Q: The target is an N-acetyltransferase domain-containing protein, with this sequence: MITRPIEQRDNAAVREIIRESLESHGLAIPGSAYFDPQLGELAQFYDSLPHAGYWVVEVEGRVMGGVGIAPFGIAPFGTAICELQKLYLRPEVQGRGLSRLLMDEALSFAACHYGQCYLETTHSLRTACILYEKYGFRLLPEPLPGSEHSAMDAWYLKDLEPHP

The starting nanobody, numbered sequentially along its chain, is: QVKLEESGGGLVQAGRSLRLSCAASEHLSSIIAMGWFRQAPGKERESVAVIIIGNGRTSYADSVKGRFTISRDNAKKTLYLQMNSLKPEDTAVYYCAALYVGETPYVSWGQGTQVTVSS

Structure prediction before any mutation:
Amino acid sequence: MITRPIEQRDNAAVREIIRESLESHGLAIPGSAYFDPQLGELAQFYDSLPHAGYWVVEVEGRVMGGVGIAPFGIAPFGTAICELQKLYLRPEVQGRGLSRLLMDEALSFAACHYGQCYLETTHSLRTACILYEKYGFRLLPEPLPGSEHSAMDAWYLKDLEPHP
Amino acid sequence: QVKLEESGGGLVQAGRSLRLSCAASEHLSSIIAMGWFRQAPGKERESVAVIIIGNGRTSYADSVKGRFTISRDNAKKTLYLQMNSLKPEDTAVYYCAALYVGETPYVSWGQGTQVTVSS
């Protein structure tokens, strides 16, 4: 089991994982990532952003999930913080600690460039919310200013420790 | 609600310096970003300088790079803007702003301080 940056050859597998996860939770709807045009080109998308990345986890040569970090704009402050994005795993590998491998990789990267990490999710994704809280994310009563209010109803923020 | 109070504005000749201060009513550790913004007559408010409290990263408008420096003193709960080599184009009301993320995230603004640069 290894984590690594996404490559173009992973785009199709990651799109499949994201779309299947959204379908299984009833989130294949407008305002979710399901219809994002960049969904099939995530490697290129994250490569085009400053201080951004997407990482995949492989098990026996198969891509089983991933997570992204991208700059997040807060009016009037611009891109002061990052957002954790698109954390998904194939169902057959859940409960094996792979989400922790992905979180550790993403947050280590984020701490090199940012002071805080923000994410949007839904309360119905209970296992994910528990994971975020274990990582020191705190629930916000409202989205941060400048948030796009789509289908998500839970918002978290973590202070990042300075990376040596 | 956190209160911000600016000071240090005034009338100054071009080429000279001013230092603006922004005192916060709460400890800066409850703030994730602070910045200086300005509004000239008939113009939109624009960003001048921003500092990220967690990691100390700063950013500046192109028009002030190399001349202005944002800094902070957590012990005094104060944000500073050192403005060197002032130009008439820097004439504006300068505002301090902070992003707080206590129980409810919000942006707080100061009342502003006038800076006038004469040629």

A: Every structure and effect on binding described here comes from prediction, so each is a plausible guess and none is a measurement.

Q: Trial 1 makes T104Q in the binder's CDR3. What happens?

A: Computed binding goes down. T104 only grazes the target's E142, and with glutamine there the complex has no reliable pose. So slight a starting contact does not explain the loss. The starting design remains the template, the running best on which each trial is built.

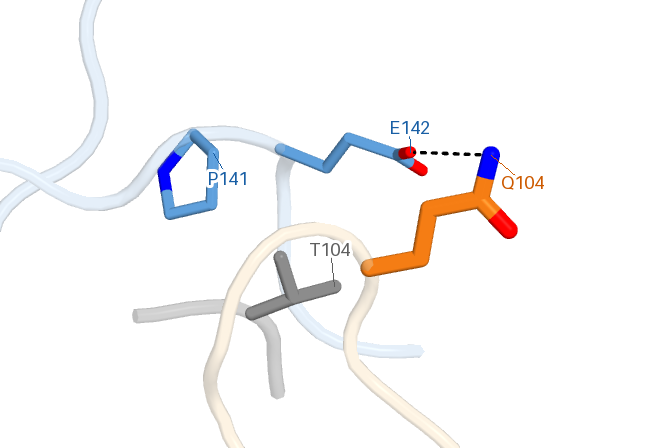
T104Q is shown near the target's P141 and E142, with the old side chain gray, the new one orange and target residues blue. Throughout, dashed lines are the polar contacts of just the one model drawn; the text goes by what most predictions agree on, which may be fewer bonds.

Q: What does A33I, in CDR1, do in trial 2?

A: It sends computed binding sharply up. Both alanine and isoleucine rest on the target's F77, but the larger, branched side chain probably covers that aromatic ring better. Elsewhere, the binder's R57 comes to lie against the target's G115, while the binder's A97 leaves F77. A33I enters the template.

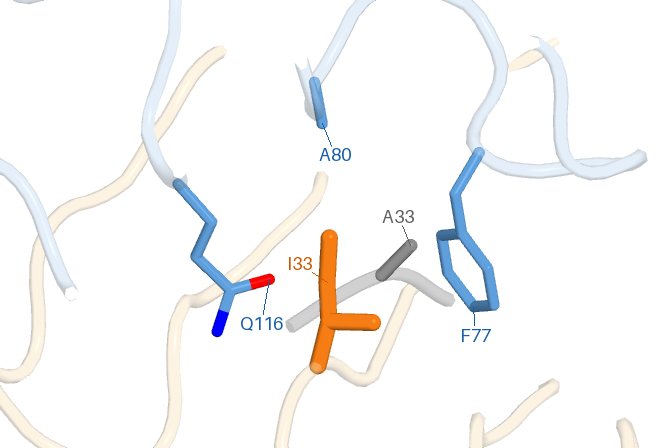
A33I is shown with the target's F77, A80 and Q116.

Q: Trial 3 changes CDR2 with N55L. How does it fare?

A: Computed binding goes down a long way. N55 hydrogen-bonds to the target's E161 and to the backbone of L160. Leucine lies against D159 and E161, but its side chain cannot form such bonds. Other contacts vanish too: the hydrogen bonds from the binder's I32 backbone to Q116 and from R57 to the L160 backbone, and the packing of I52 on D159. Asparagine seems to anchor a wider network on this acidic patch, and it stays.

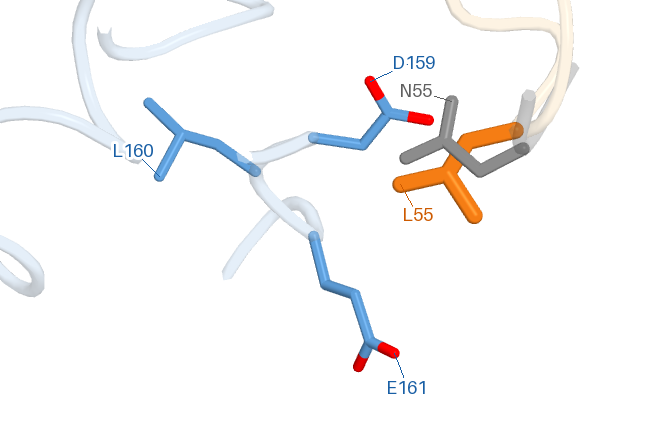
N55L is shown beside the target's D159, L160 and E161.

Q: And G35F, in CDR1, for trial 4?

A: Down goes computed binding, and steeply. G35 just brushes the target's F77, while the phenylalanine variant has no dependable placement. A ring may simply not fit where glycine had no side chain. The template keeps G35.

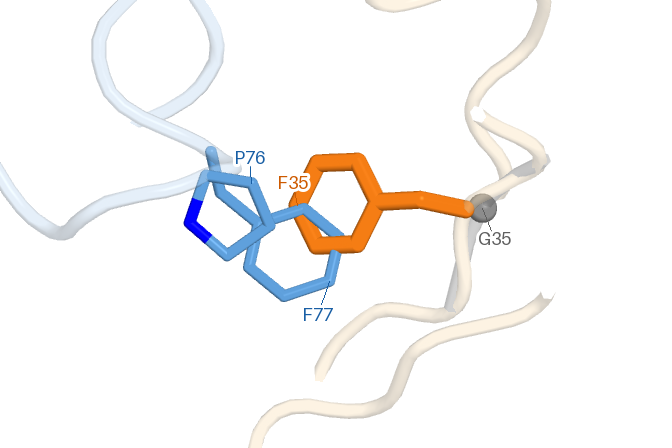
G35F is shown near the target's P76 and F77, with the variant laid onto the template's pose.

Q: Trial 5 pairs G35L with G102L in CDR3. What is the result?

A: Computed binding again goes far down, and the pair is dropped. The glycines lie lightly against the target, G35 at F77 and G102 at P141, and the double mutant cannot be placed with confidence. Crowding at 35 would fit trial 4, but the lost flexibility at 102 could also matter.

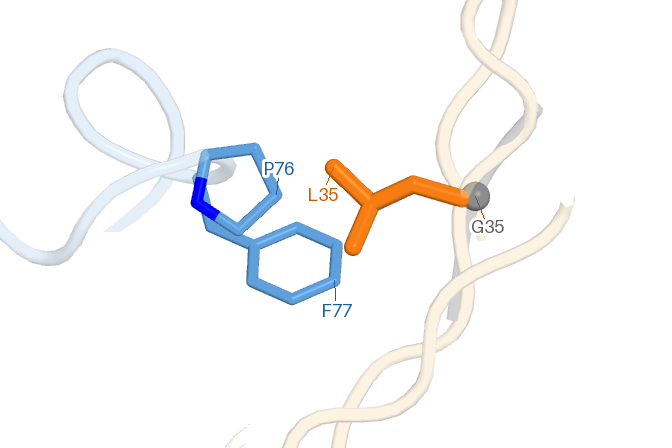
G35L is shown near the target's P76 and F77, with the variant overlaid on the template's pose.

Q: What about I33N with G54Y, in CDR2, in trial 6?

A: Together they take computed binding down heavily, and no trustworthy pose emerges. Asparagine puts a polar amide where I33 covers the target's F77, and tyrosine adds a large ring where G54 skims the target's D159. Either could be responsible, and neither is kept.

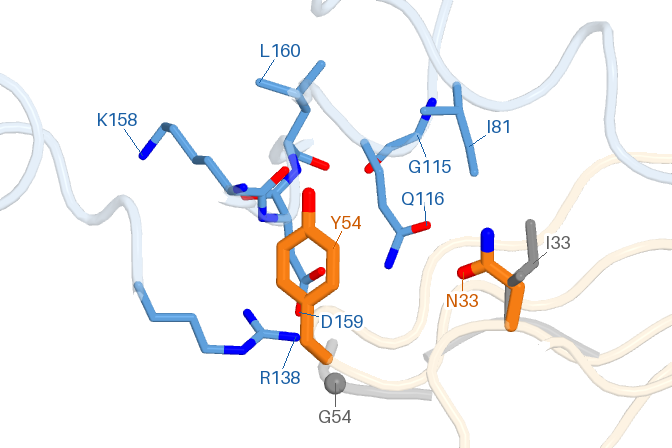
I33N and G54Y are shown on the template's pose, with target residues including I81, Q116, R138 and D159.

Q: Trial 7 makes V50Y in CDR2. Which way does it go?

A: Computed binding goes up. V50 has only glancing contact with the target's F77 and A80, whereas tyrosine settles against A80. The longer aromatic side chain probably spans a gap that valine leaves open. Y50 joins the template.

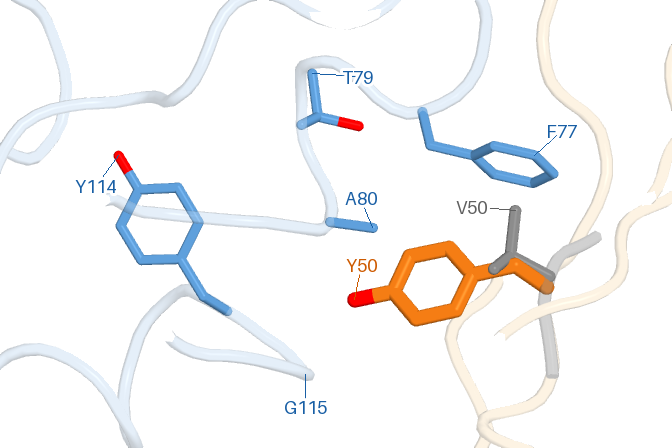
V50Y is shown with the target's F77, T79, A80, Y114 and G115.

Q: Trial 8 combines I32A and G35I, both in CDR1. What follows?

A: Computed binding goes down greatly. In the template, I32 lies against the target's Q116 and L157 and hydrogen-bonds to Q116 through its backbone. The variant takes a different pose, with A32 against the target's P50, and I35 against I74 where G35 had brushed F77. Lost packing at 32, added bulk at 35, or both may displace the binder. The template is unchanged.

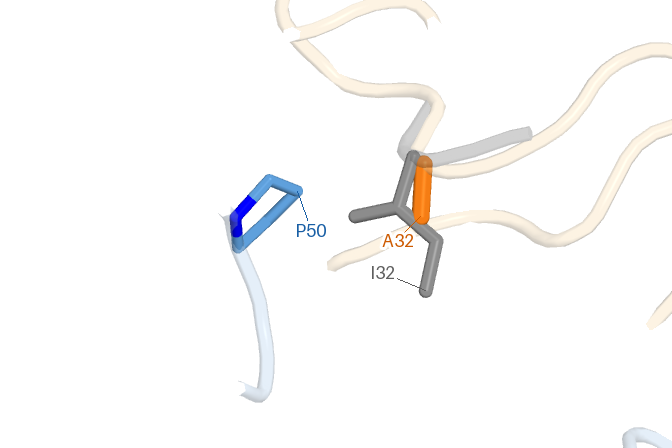
I32A is shown near the target's P50, with the previous binder laid onto the new pose.

Q: How does P105I, in CDR3, do in trial 9?

A: Computed binding goes down by a wide margin. P105 sits against the target's E142 and L144, and the isoleucine variant has no convincing pose. Proline restricts the backbone, so replacing it may loosen the loop in this setting, although the contacts cannot show that. The mutation is set aside.

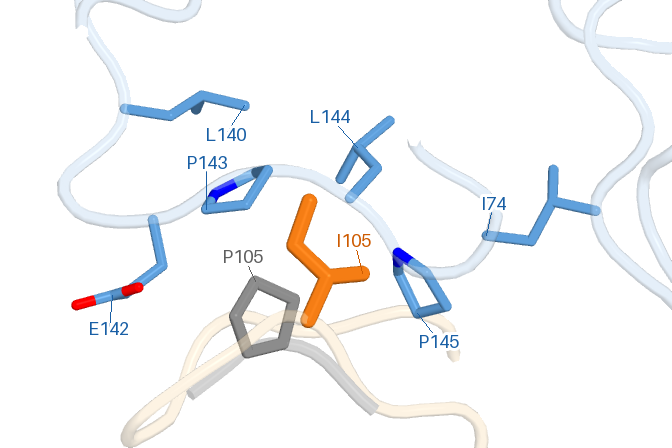
P105I is shown on the template's pose, near target residues including L140, E142, L144 and P145.

Q: Trial 10 makes T104H and P105I together. What comes of that?

A: This time computed binding goes up. T104 has no consistent contact, but H104 lies against the target's E142 and hydrogen-bonds to it. I105 extends proline's contacts with E142 and L144 to L140, P141 and P145. It also hydrogen-bonds to E142 through its backbone, plausibly using the amide hydrogen that proline lacks.

Since P105I alone lowers computed binding, histidine may hold the loop where isoleucine can use this largely hydrophobic stretch. T104H is not tested alone, so the gain belongs to the pair, and both enter the template.

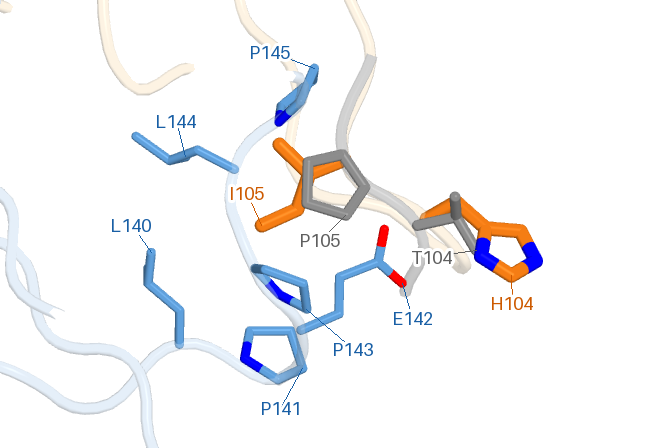
T104H and P105I are shown along the target's L140, P141, E142, P143, L144 and P145.

Q: Trial 11 makes I33L. What is the effect?

A: Computed binding holds about level. Leucine rests on the target's F77 as isoleucine does, which suggests that hydrophobic bulk matters more here than the exact branching. The template retains I33.

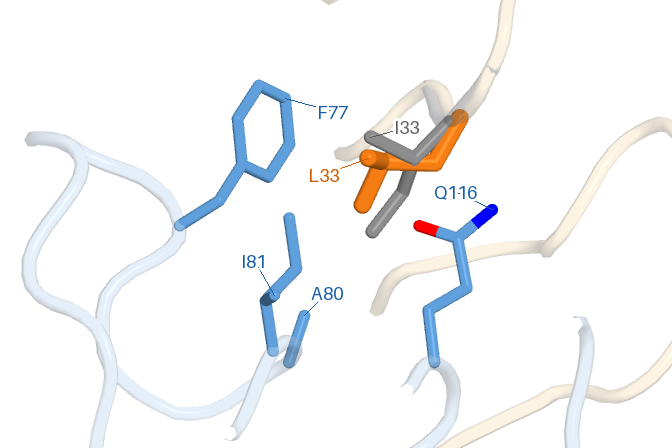
I33L is shown with the target's F77, A80, I81 and Q116.

Q: In trial 12, Y50F comes with E103T in CDR3. How do they do?

A: Computed binding goes down. F50 keeps tyrosine's contact with the target's A80 and adds F77 and T79, while position 103 only grazes E142 before and after. The binder's V107 gains contact with F77, but I105 loses P145. Touching more residues is evidently no guarantee of improvement. The missing hydroxyl at 50 may be the cost, but the change at 103 cannot be excluded. Neither mutation is carried forward.

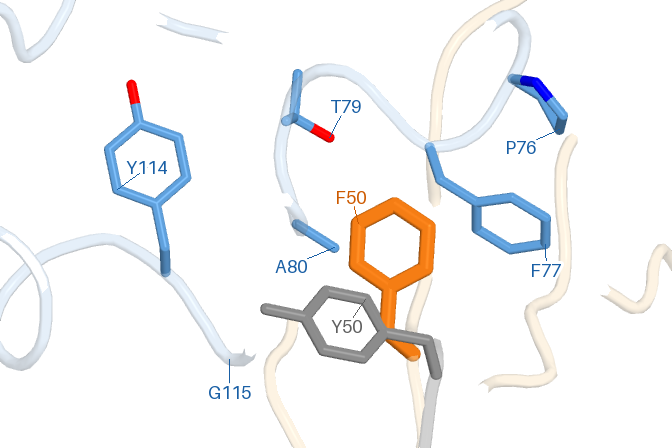
Y50F is shown with target residues including F77, T79, A80 and G115.

Q: Trial 13 pairs I32L in CDR1 with I52V in CDR2. What happens?

A: They move computed binding up. L32 keeps the backbone hydrogen bond to the target's Q116 and the packing on L157, and V52 meets G115, Q116 and D159 just as isoleucine does. The unchanged contacts do not explain the gain. A subtly better fit is possible, though neither mutation can be credited alone. Both go into the template.

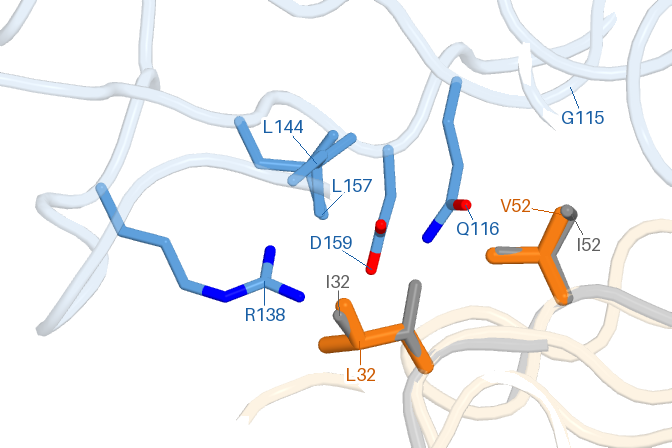
I32L and I52V are shown with target residues including G115, Q116, L157 and D159.

Q: What do G54F and I105Y do in trial 14?

A: Computed binding goes down sharply, and the variant's placement is uncertain. G54 only skims the target's D159, while I105 fits along the stretch from L140 to P145 and bonds to E142 through its backbone. A ring could be too bulky at either site. The result echoes trial 6, but both trials carry a second mutation. The template stays as it is.

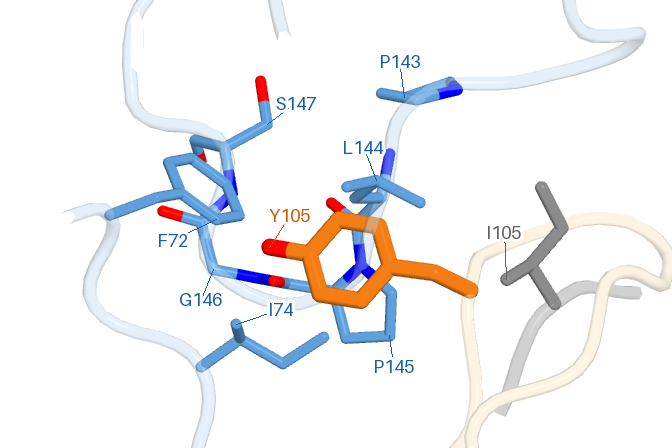
I105Y is shown on the template's pose, near target residues including I74, P143, L144 and P145.

Q: And G35R with Y50W in trial 15?

A: Computed binding goes a long way down, with no credible pose. In the current template, Y50 lies against the target's A80 and G115 and hydrogen-bonds to the G115 backbone, an arrangement that the larger tryptophan may not reproduce. Arginine replaces G35 with a long, charged side chain beside the target's F77. Either could be disruptive, and both are left out.

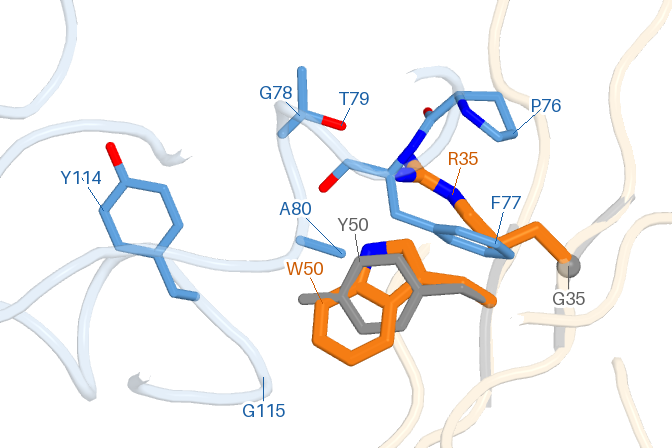
G35R and Y50W are shown on the template's pose, with target residues including P76, F77, A80 and G115.

Q: Which design is best overall?

A: The template from trial 13, carrying I32L, A33I, V50Y, I52V, T104H and P105I. Its computed binding is far above the starting design's, and its interface is predicted with confidence. Its sequence is: QVKLEESGGGLVQAGRSLRLSCAASEHLSSILIMGWFRQAPGKERESVAYIVIGNGRTSYADSVKGRFTISRDNAKKTLYLQMNSLKPEDTAVYYCAALYVGEHIYVSWGQGTQVTVSS

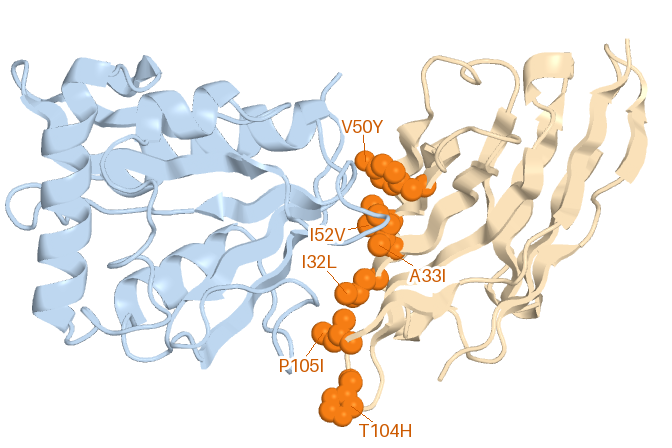
The whole final complex is shown with the target pale blue, the binder pale orange and the side chains that differ from the start as orange spheres.

Q: What does this target want from a binder?

A: The predictions favor hydrophobic cover for the target's loop bearing I74, P76 and F77. The binder supplies it with isoleucine or leucine at 33, along with F37, L99, V107 and W109, though those four are never varied.

Around the target's A80, G115, Q116 and L157, they favor tyrosine at 50 and the aliphatic pair L32 and V52, with the backbone of 32 bonding to Q116. The target's D159 to P162 stretch suits polar partners: N55 bonds to E161 and the L160 backbone, and R57 to the backbones of A111, Y114, L160 and E161. Along the target's L140 to P145, the favored choice is H104 and I105 together, combining hydrogen bonds to E142 with hydrophobic packing.

The predictions argue against leucine at 55, glutamine at 104, and isoleucine at 105 without its histidine neighbor. Glycine looks safest at 35, where every variant with a side chain lowers computed binding, although only phenylalanine is tried alone. Aromatic rings at 54 and 105, asparagine at 33, alanine at 32, and phenylalanine or tryptophan at 50 also look unfavorable, but that evidence comes only from paired mutations.